A tryptophan on a loop marked one end of the binding site on the target, a GCN5-related N-acetyltransferase from Halobacteriales. From there the site ran past polar helical residues and across strands bearing both hydrophobic and charged side chains.

Target sequence: MTGRSSDSTVRRFQPGDGPDVRRVHRDALRVEGTDPEDVPGNQDLRWIEETYCRSGGTFLVAEDNGQIVACGGLLVGGETAELMRIAVDPAHQRSGYGTAILDGLEACAESQGCVRVVLTTARRQQAATAFYPARGYELVGTRRVNGYTLLEYEKPL

Starting minibinder, 67 residues: RRESFSRRVFDIRLQHLLRQIKLMIKKTKDPELKNILIKLYKFLKKNPEYAEPISEIFYDVLDKSKR

Predicted structure:
Amino acid sequence: MTGRSSDSTVRRFQPGDGPDVRRVHRDALRVEGTDPEDVPGNQDLRWIEETYCRSGGTFLVAEDNGQIVACGGLLVGGETAELMRIAVDPAHQRSGYGTAILDGLEACAESQGCVRVVLTTARRQQAATAFYPARGYELVGTRRVNGYTLLEYEKPL
Amino acid sequence: RRESFSRRVFDIRLQHLLRQIKLMIKKTKDPELKNILIKLYKFLKKNPEYAEPISEIFYDVLDKSKR
Repeated sequence: MTGRSSDSTVRRFQPGDGPDVRRVHRDALRVEGTDPEDVPGNQDLRWIEETYCRSGGTFLVAEDNGQIVACGGLLVGGETAELMRIAVDPAHQRSGYGTAILDGLEACAESQGCVRVVLTTARRQQAATAFYPARGYELVGTRRVNGYTLLEYEKPL
Repeated sequence: RRESFSRRVFDIRLQHLLRQIKLMIKKTKDPELKNILIKLYKFLKKNPEYAEPISEIFYDVLDKSKR
């Protein structure tokens, strides 16, 4: 599908993007009070191609004026795909980049035969708690980890 | 319902980790690192509940292989 409807530049991650992706992810977490050191598994962001792009998933970035301003990854497991590492540069919030990334990741999940997409996000990530329900995700659970309340979202495809 | 969500996420992450380790066993030329990866793979298959800490070790091994 070629339906990136025009103006956003969403593309697949390339090896040189790593530092900018790690910056965008870190800045997005910190602006809403999540310490990046409290999020396990950050090492995948040093190995994005190997983690996301070799096994049916993908990792996407969005550019604005030559700079990476949003990112997100997808893991595929059978009928279920998991969204990972979705982040938008705080200076570019509410500009459609998060939606463009999510649309691309969902399209990948559909192309792989998935029938559902899932994700986990911290409750204190307030942008996320409005963003995902507006895109058809349903809150299906919560759990507490290391002082954080985590929200569990699911969307049928 | 919560159990079902958590099991799905765990299964996705476990399958991806197993797949990644297997690919790196094939690609790694250093015999000592390759042997470590083989041991991680075998241990993880028998002890999947340790997927998260094994993932950390796996990425540390990958970081060493850059050098």

All structures and outcomes described here were computed, and binding was never measured.

In the starting model, binder helix 1 lay across the target's strands, presenting Phe5, Arg8, Val9, Ile12 and Arg13, with His16 and Gln20 further along. Binder helix 3 met target Trp47 through Tyr59, Leu62, Asp63 and Lys66. Each design was made by swapping binder residues in the running best, initially the starting sequence, and was compared with it.

## Design 1: positions 13 and 56

Swapping Arg13 to His in helix 1 and Glu56 to Gln in helix 3 greatly reduced predicted binding. Arg13 had formed a salt bridge with target Glu82 and rested against target Met84, whereas Glu56 only grazed target Gln43. The variant could not be placed reliably. Histidine, shorter and mostly neutral, probably could not sustain the salt bridge, although the swaps were not separated.

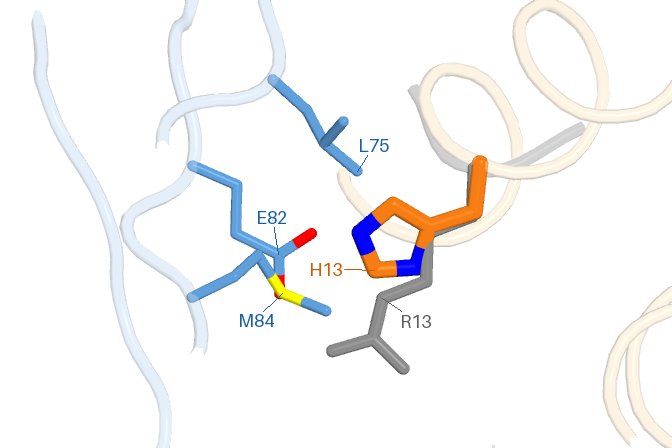
Arg13 to His overlaid on the earlier pose, with the old side chain gray, the new one orange, and target Leu75, Glu82 and Met84 blue. In every panel, a dashed line is a polar contact in that particular model; some don't hold up in repeat predictions, and the text doesn't count them.

## Design 2: positions 5 and 8

With Phe5 to Asn and Arg8 to Glu, both in helix 1, predicted binding was much weaker. Phe5 had covered target Val118, Val140 and Glu152, and Arg8 had lain against target Arg116 despite their like charges. No dependable binding mode emerged. Loss of the ring, reversal of the charge, or both could have been responsible.

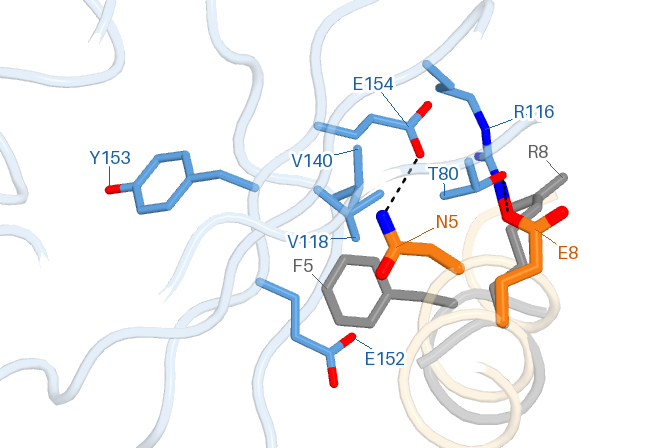
Phe5 to Asn and Arg8 to Glu, with target Arg116, Val118, Val140, Glu152 and Glu154.

## Design 3: position 59

Tyr59 to Glu, in helix 3, was expected to reduce affinity sharply. The tyrosine had nestled against target Gln43, Asp44 and Trp47 and hydrogen-bonded to target Thr51. The variant's placement was uncertain, but glutamate presumably offered too little surface to the tryptophan and brought a negative charge near the aspartate.

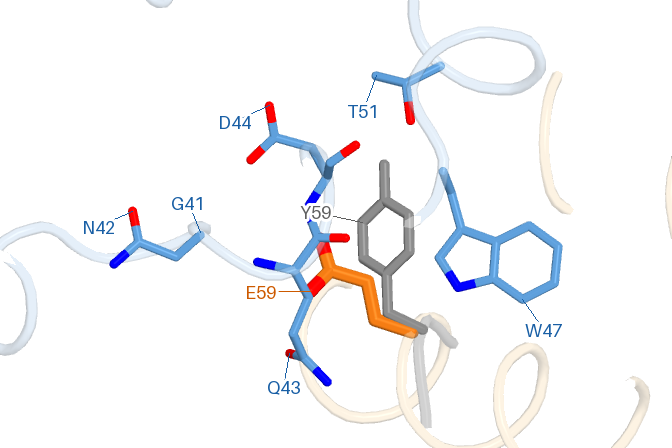
Tyr59 to Glu overlaid on the earlier pose, beside target Gln43, Asp44, Trp47 and Thr51.

## Design 4: position 12

Swapping Ile12 to Met in helix 1 left predicted binding essentially unchanged. Methionine kept the contacts with target Leu75, Gly77 and Thr80 and also reached target Val76 and Glu82. Neighbouring binder residues gained some contacts and lost others, perhaps cancelling out. The starting sequence remained the running best.

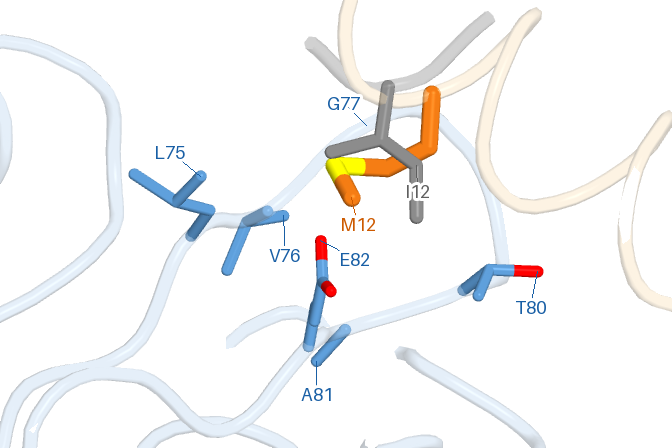
Ile12 to Met among target Leu75, Val76, Gly77, Thr80 and Glu82.

## Design 5: positions 12 and 20

Together, Ile12 to Val and Gln20 to Thr in helix 1 greatly improved predicted binding. Valine touched the same target residues as isoleucine. Gln20 had hydrogen-bonded to target Thr51 and the backbone of target Glu50, while Thr20 bonded to target Ser55. Binder His16 traded its hydrogen bond to the target backbone at Val76 for bonds at Thr51 and Ser55, and binder Gln15 reached target Gly77.

The smaller side chains may have let the helix settle more snugly, though neither could be credited alone. Both swaps were carried forward.

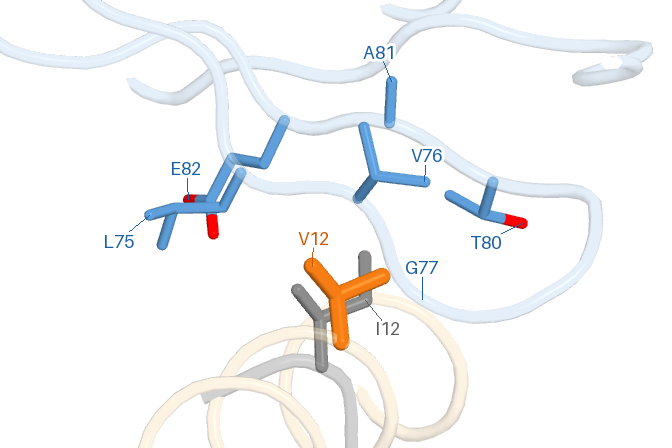
Ile12 to Val, with target Leu75, Gly77 and Thr80.

## Design 6: position 12

Predicted binding stayed about the same after Val12 to Leu. Leucine extended the packing to target Val76, Ala81 and Glu82, but binder Gln15 lost contact with target Gly77, and binder His16 lost its bond to the backbone of target Ser55. As with methionine, a longer reach brought no evident benefit, and valine was kept.

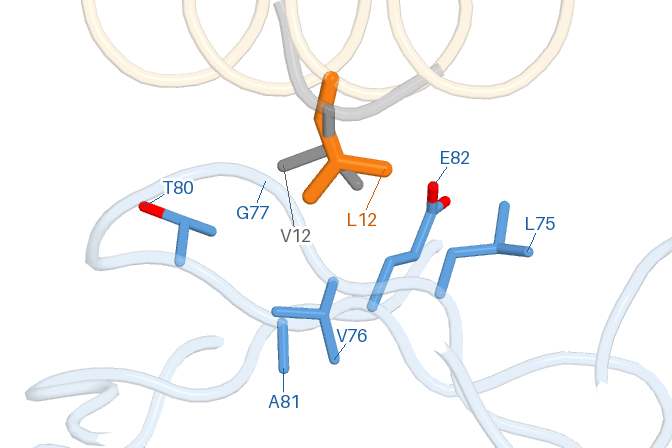
Val12 to Leu beside target Leu75, Val76, Gly77, Thr80, Ala81 and Glu82.

## Design 7: position 5

Phe5 to Arg made predicted binding far weaker. Arginine still touched target Val140 and formed a salt bridge with target Glu154, but it gave up the ring's packing against target Val118 and Glu152. The new charge pair apparently could not replace a flat hydrophobic group over the valines.

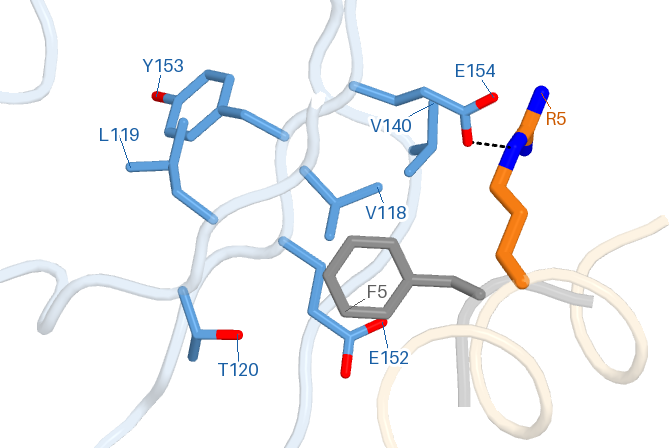
Phe5 to Arg, with target Val118, Val140, Glu152 and Glu154.

## Design 8: position 2

Arg2 to Asp, at the start of helix 1, had no clear effect on predicted binding and was not retained. Arginine had only brushed target Val140, Thr142, Arg143 and Glu152. Aspartate sat near the like charge of target Glu152, a repulsion probably softened by water at the rim of the interface.

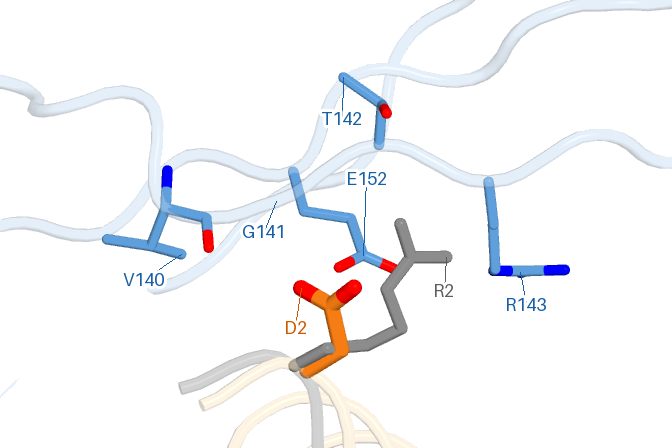
Arg2 to Asp near target Val140, Thr142, Arg143 and Glu152.

## Design 9: position 59

A large drop in predicted binding followed the swap of Tyr59 to Lys. Lysine kept contact with target Gln43 but lost the packing against target Asp44 and Trp47 and the hydrogen bond to target Thr51. In helix 1, binder His16 and Leu23 also parted from target Ser55 and Glu50, respectively. Since both charges fared badly here, the tyrosine's ring and hydroxyl were probably what mattered.

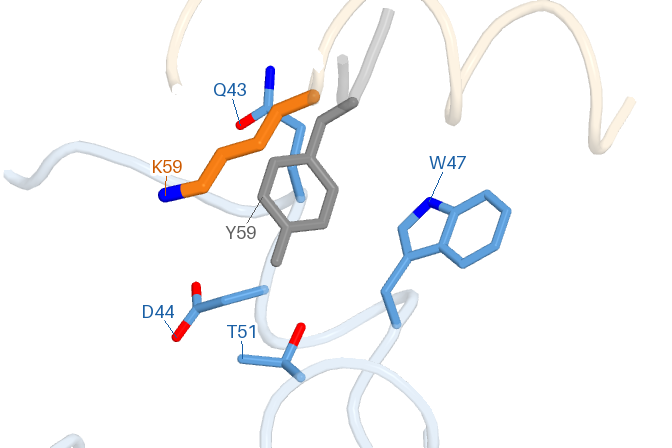
Tyr59 to Lys, with target Gln43, Asp44, Trp47 and Thr51.

## Design 10: position 20

Thr20 to Ser was expected to reduce affinity. Serine preserved the hydrogen bond to target Ser55 and added another to the backbone of target Glu50, yet binder Leu23 no longer rested against that glutamate. Threonine's methyl group may have supported local packing that was worth more than the added bond.

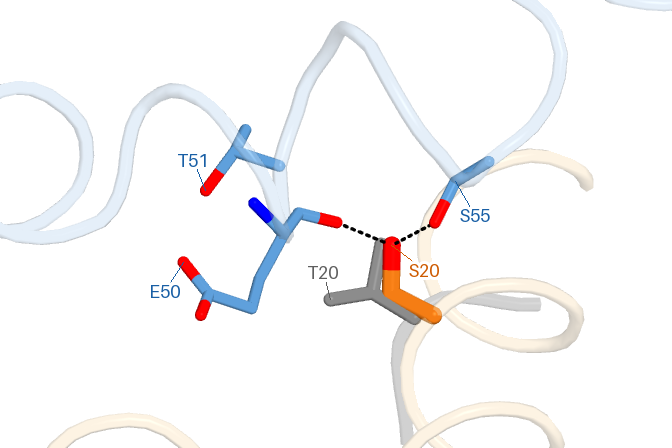
Thr20 to Ser beside target Glu50, Thr51 and Ser55.

## Design 11: position 66

After Lys66 to Tyr, at the end of helix 3, predicted binding was effectively unchanged. Both side chains lay against target Trp47. Lysine's hydrocarbon stem seemingly served as well as a ring, and it stayed in the running best.

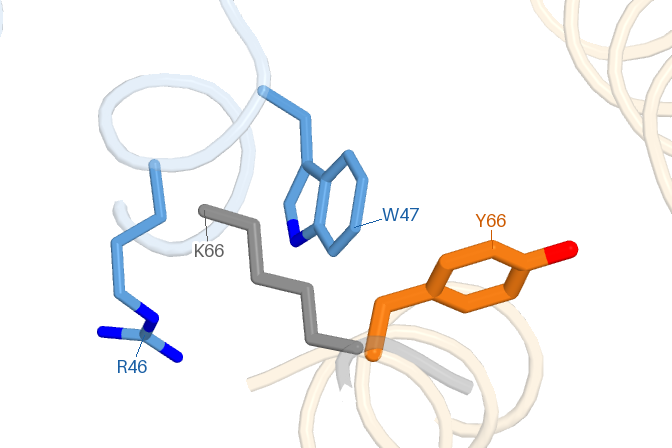
Lys66 to Tyr, with target Arg46 and Trp47.

## Design 12: position 13

Swapping Arg13 to Phe severely weakened predicted binding. Arginine had been paired with target Glu82, and the variant gave no trustworthy model of the complex. An uncharged ring cannot form that salt bridge, which suggested, in line with Design 1, that the charge pair helped anchor helix 1.

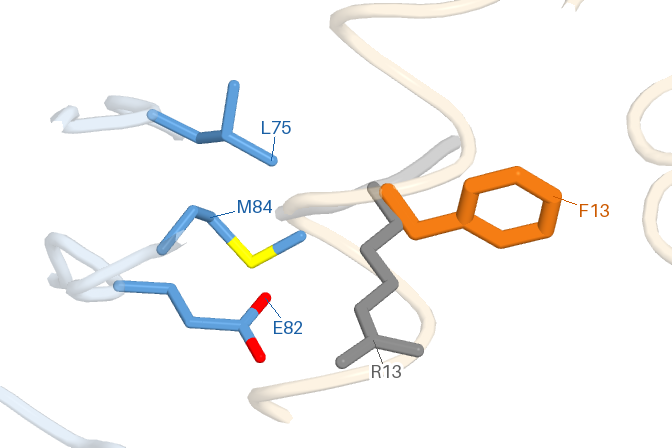
Arg13 to Phe overlaid on the earlier pose, near target Leu75, Glu82 and Met84.

## Design 13: position 8

With Arg8 to Pro, predicted binding was greatly reduced. In the running best, Arg8 lay along target Arg116 and formed a salt bridge with target Glu154, but the variant could not be positioned with confidence. Proline removes the charge and lacks the backbone NH used in helical hydrogen bonding, so lost contacts and a distorted helix were both plausible causes.

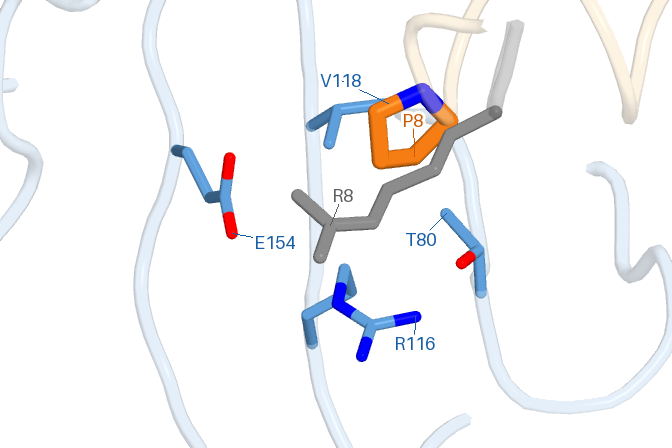
Arg8 to Pro, with target Thr80, Arg116, Val118 and Glu154.

## Design 14: position 16

His16 to Thr, midway along helix 1, gave stronger predicted binding. Histidine had touched target Thr51, Ser55, Gly56 and Leu75, hydrogen-bonding to the target backbone at Thr51 and Ser55. Threonine kept only the contact with target Leu75, while binder Thr20 gained packing against target Glu50. These contacts did not readily explain the gain, although a smaller residue might have eased crowding. The swap joined the running best.

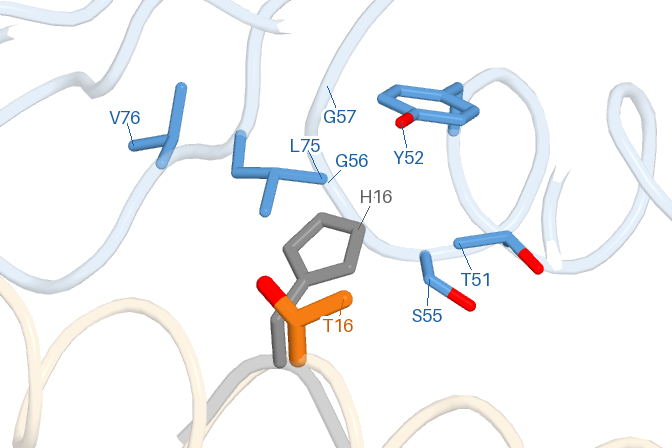
His16 to Thr among target Thr51, Ser55, Gly56 and Leu75.

## Design 15: position 56

Glu56 to Leu, in helix 3, was expected to make little difference to affinity and was not kept. Glutamate had skimmed target Gln43, and leucine made similarly faint contact with target Gly41 and Gln43. Binder Asp60 lost its hydrogen bond to that glutamine, suggesting that this edge contributed little.

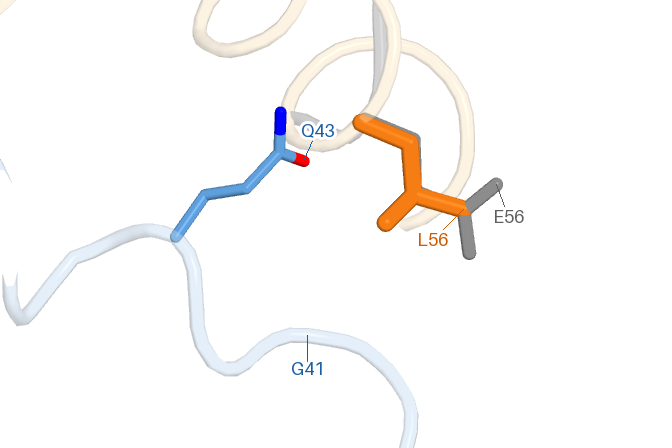
Glu56 to Leu near target Gly41 and Gln43.

## Design 16: positions 12 and 20

Combining Val12 to Ser with Thr20 to Asn left predicted binding much weaker. Serine hydrogen-bonded to the target backbone at Gly77 and Thr80 but lost valine's packing against target Leu75, Val76 and Thr80. Asparagine kept the bond to target Ser55 and added another to the backbone of target Glu50, while binder Leu23 and Met24 lost contact with that glutamate. Polar bonds appeared to be a poor exchange for nonpolar packing, though the share due to each swap was unknown.

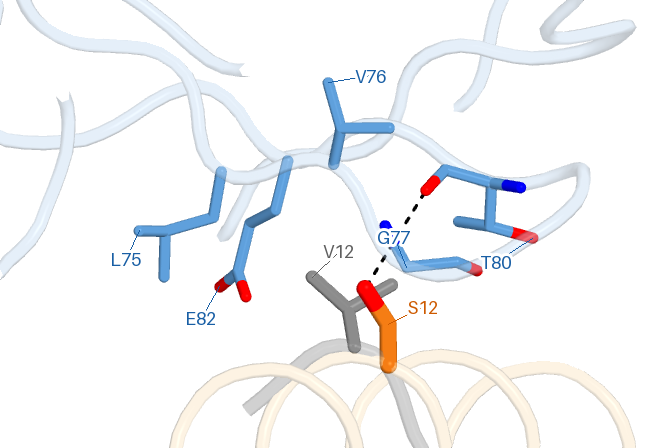
Val12 to Ser, with target Leu75, Val76, Gly77 and Thr80.

## The resulting binder

Design 14 was the best overall. It carried Ile12 to Val, His16 to Thr and Gln20 to Thr, and its predicted binding was far stronger than that of the starting sequence, with a confidently modelled interface.

Final sequence: RRESFSRRVFDVRLQTLLRTIKLMIKKTKDPELKNILIKLYKFLKKNPEYAEPISEIFYDVLDKSKR

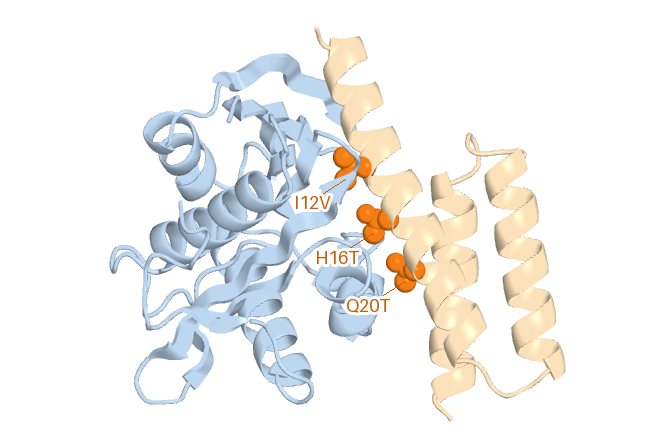
The final complex, with the target pale blue, the binder pale orange and the side chains that differ from the start as orange spheres.

The predictions favored aromatic residues at separate ends of the interface: binder Phe5 over target Val118 and Val140, and binder Tyr59 against target Trp47 with a hydrogen bond to target Thr51. They also favored arginine at binder positions 8 and 13, paired with target Glu154 and Glu82, respectively. Along the middle of helix 1, the preferred combination was compact, with threonine at 16 and 20 and a nonpolar residue at 12, where valine sufficed and longer side chains added nothing evident. Binder positions 2, 56 and 66 tolerated the swaps tried.

The predictions argued against charged replacements for the aromatic residues, loss of either of those arginines, and proline within helix 1. They also disfavored giving up packing to gain a hydrogen bond or salt bridge, an exchange that repeatedly accompanied weaker predicted binding.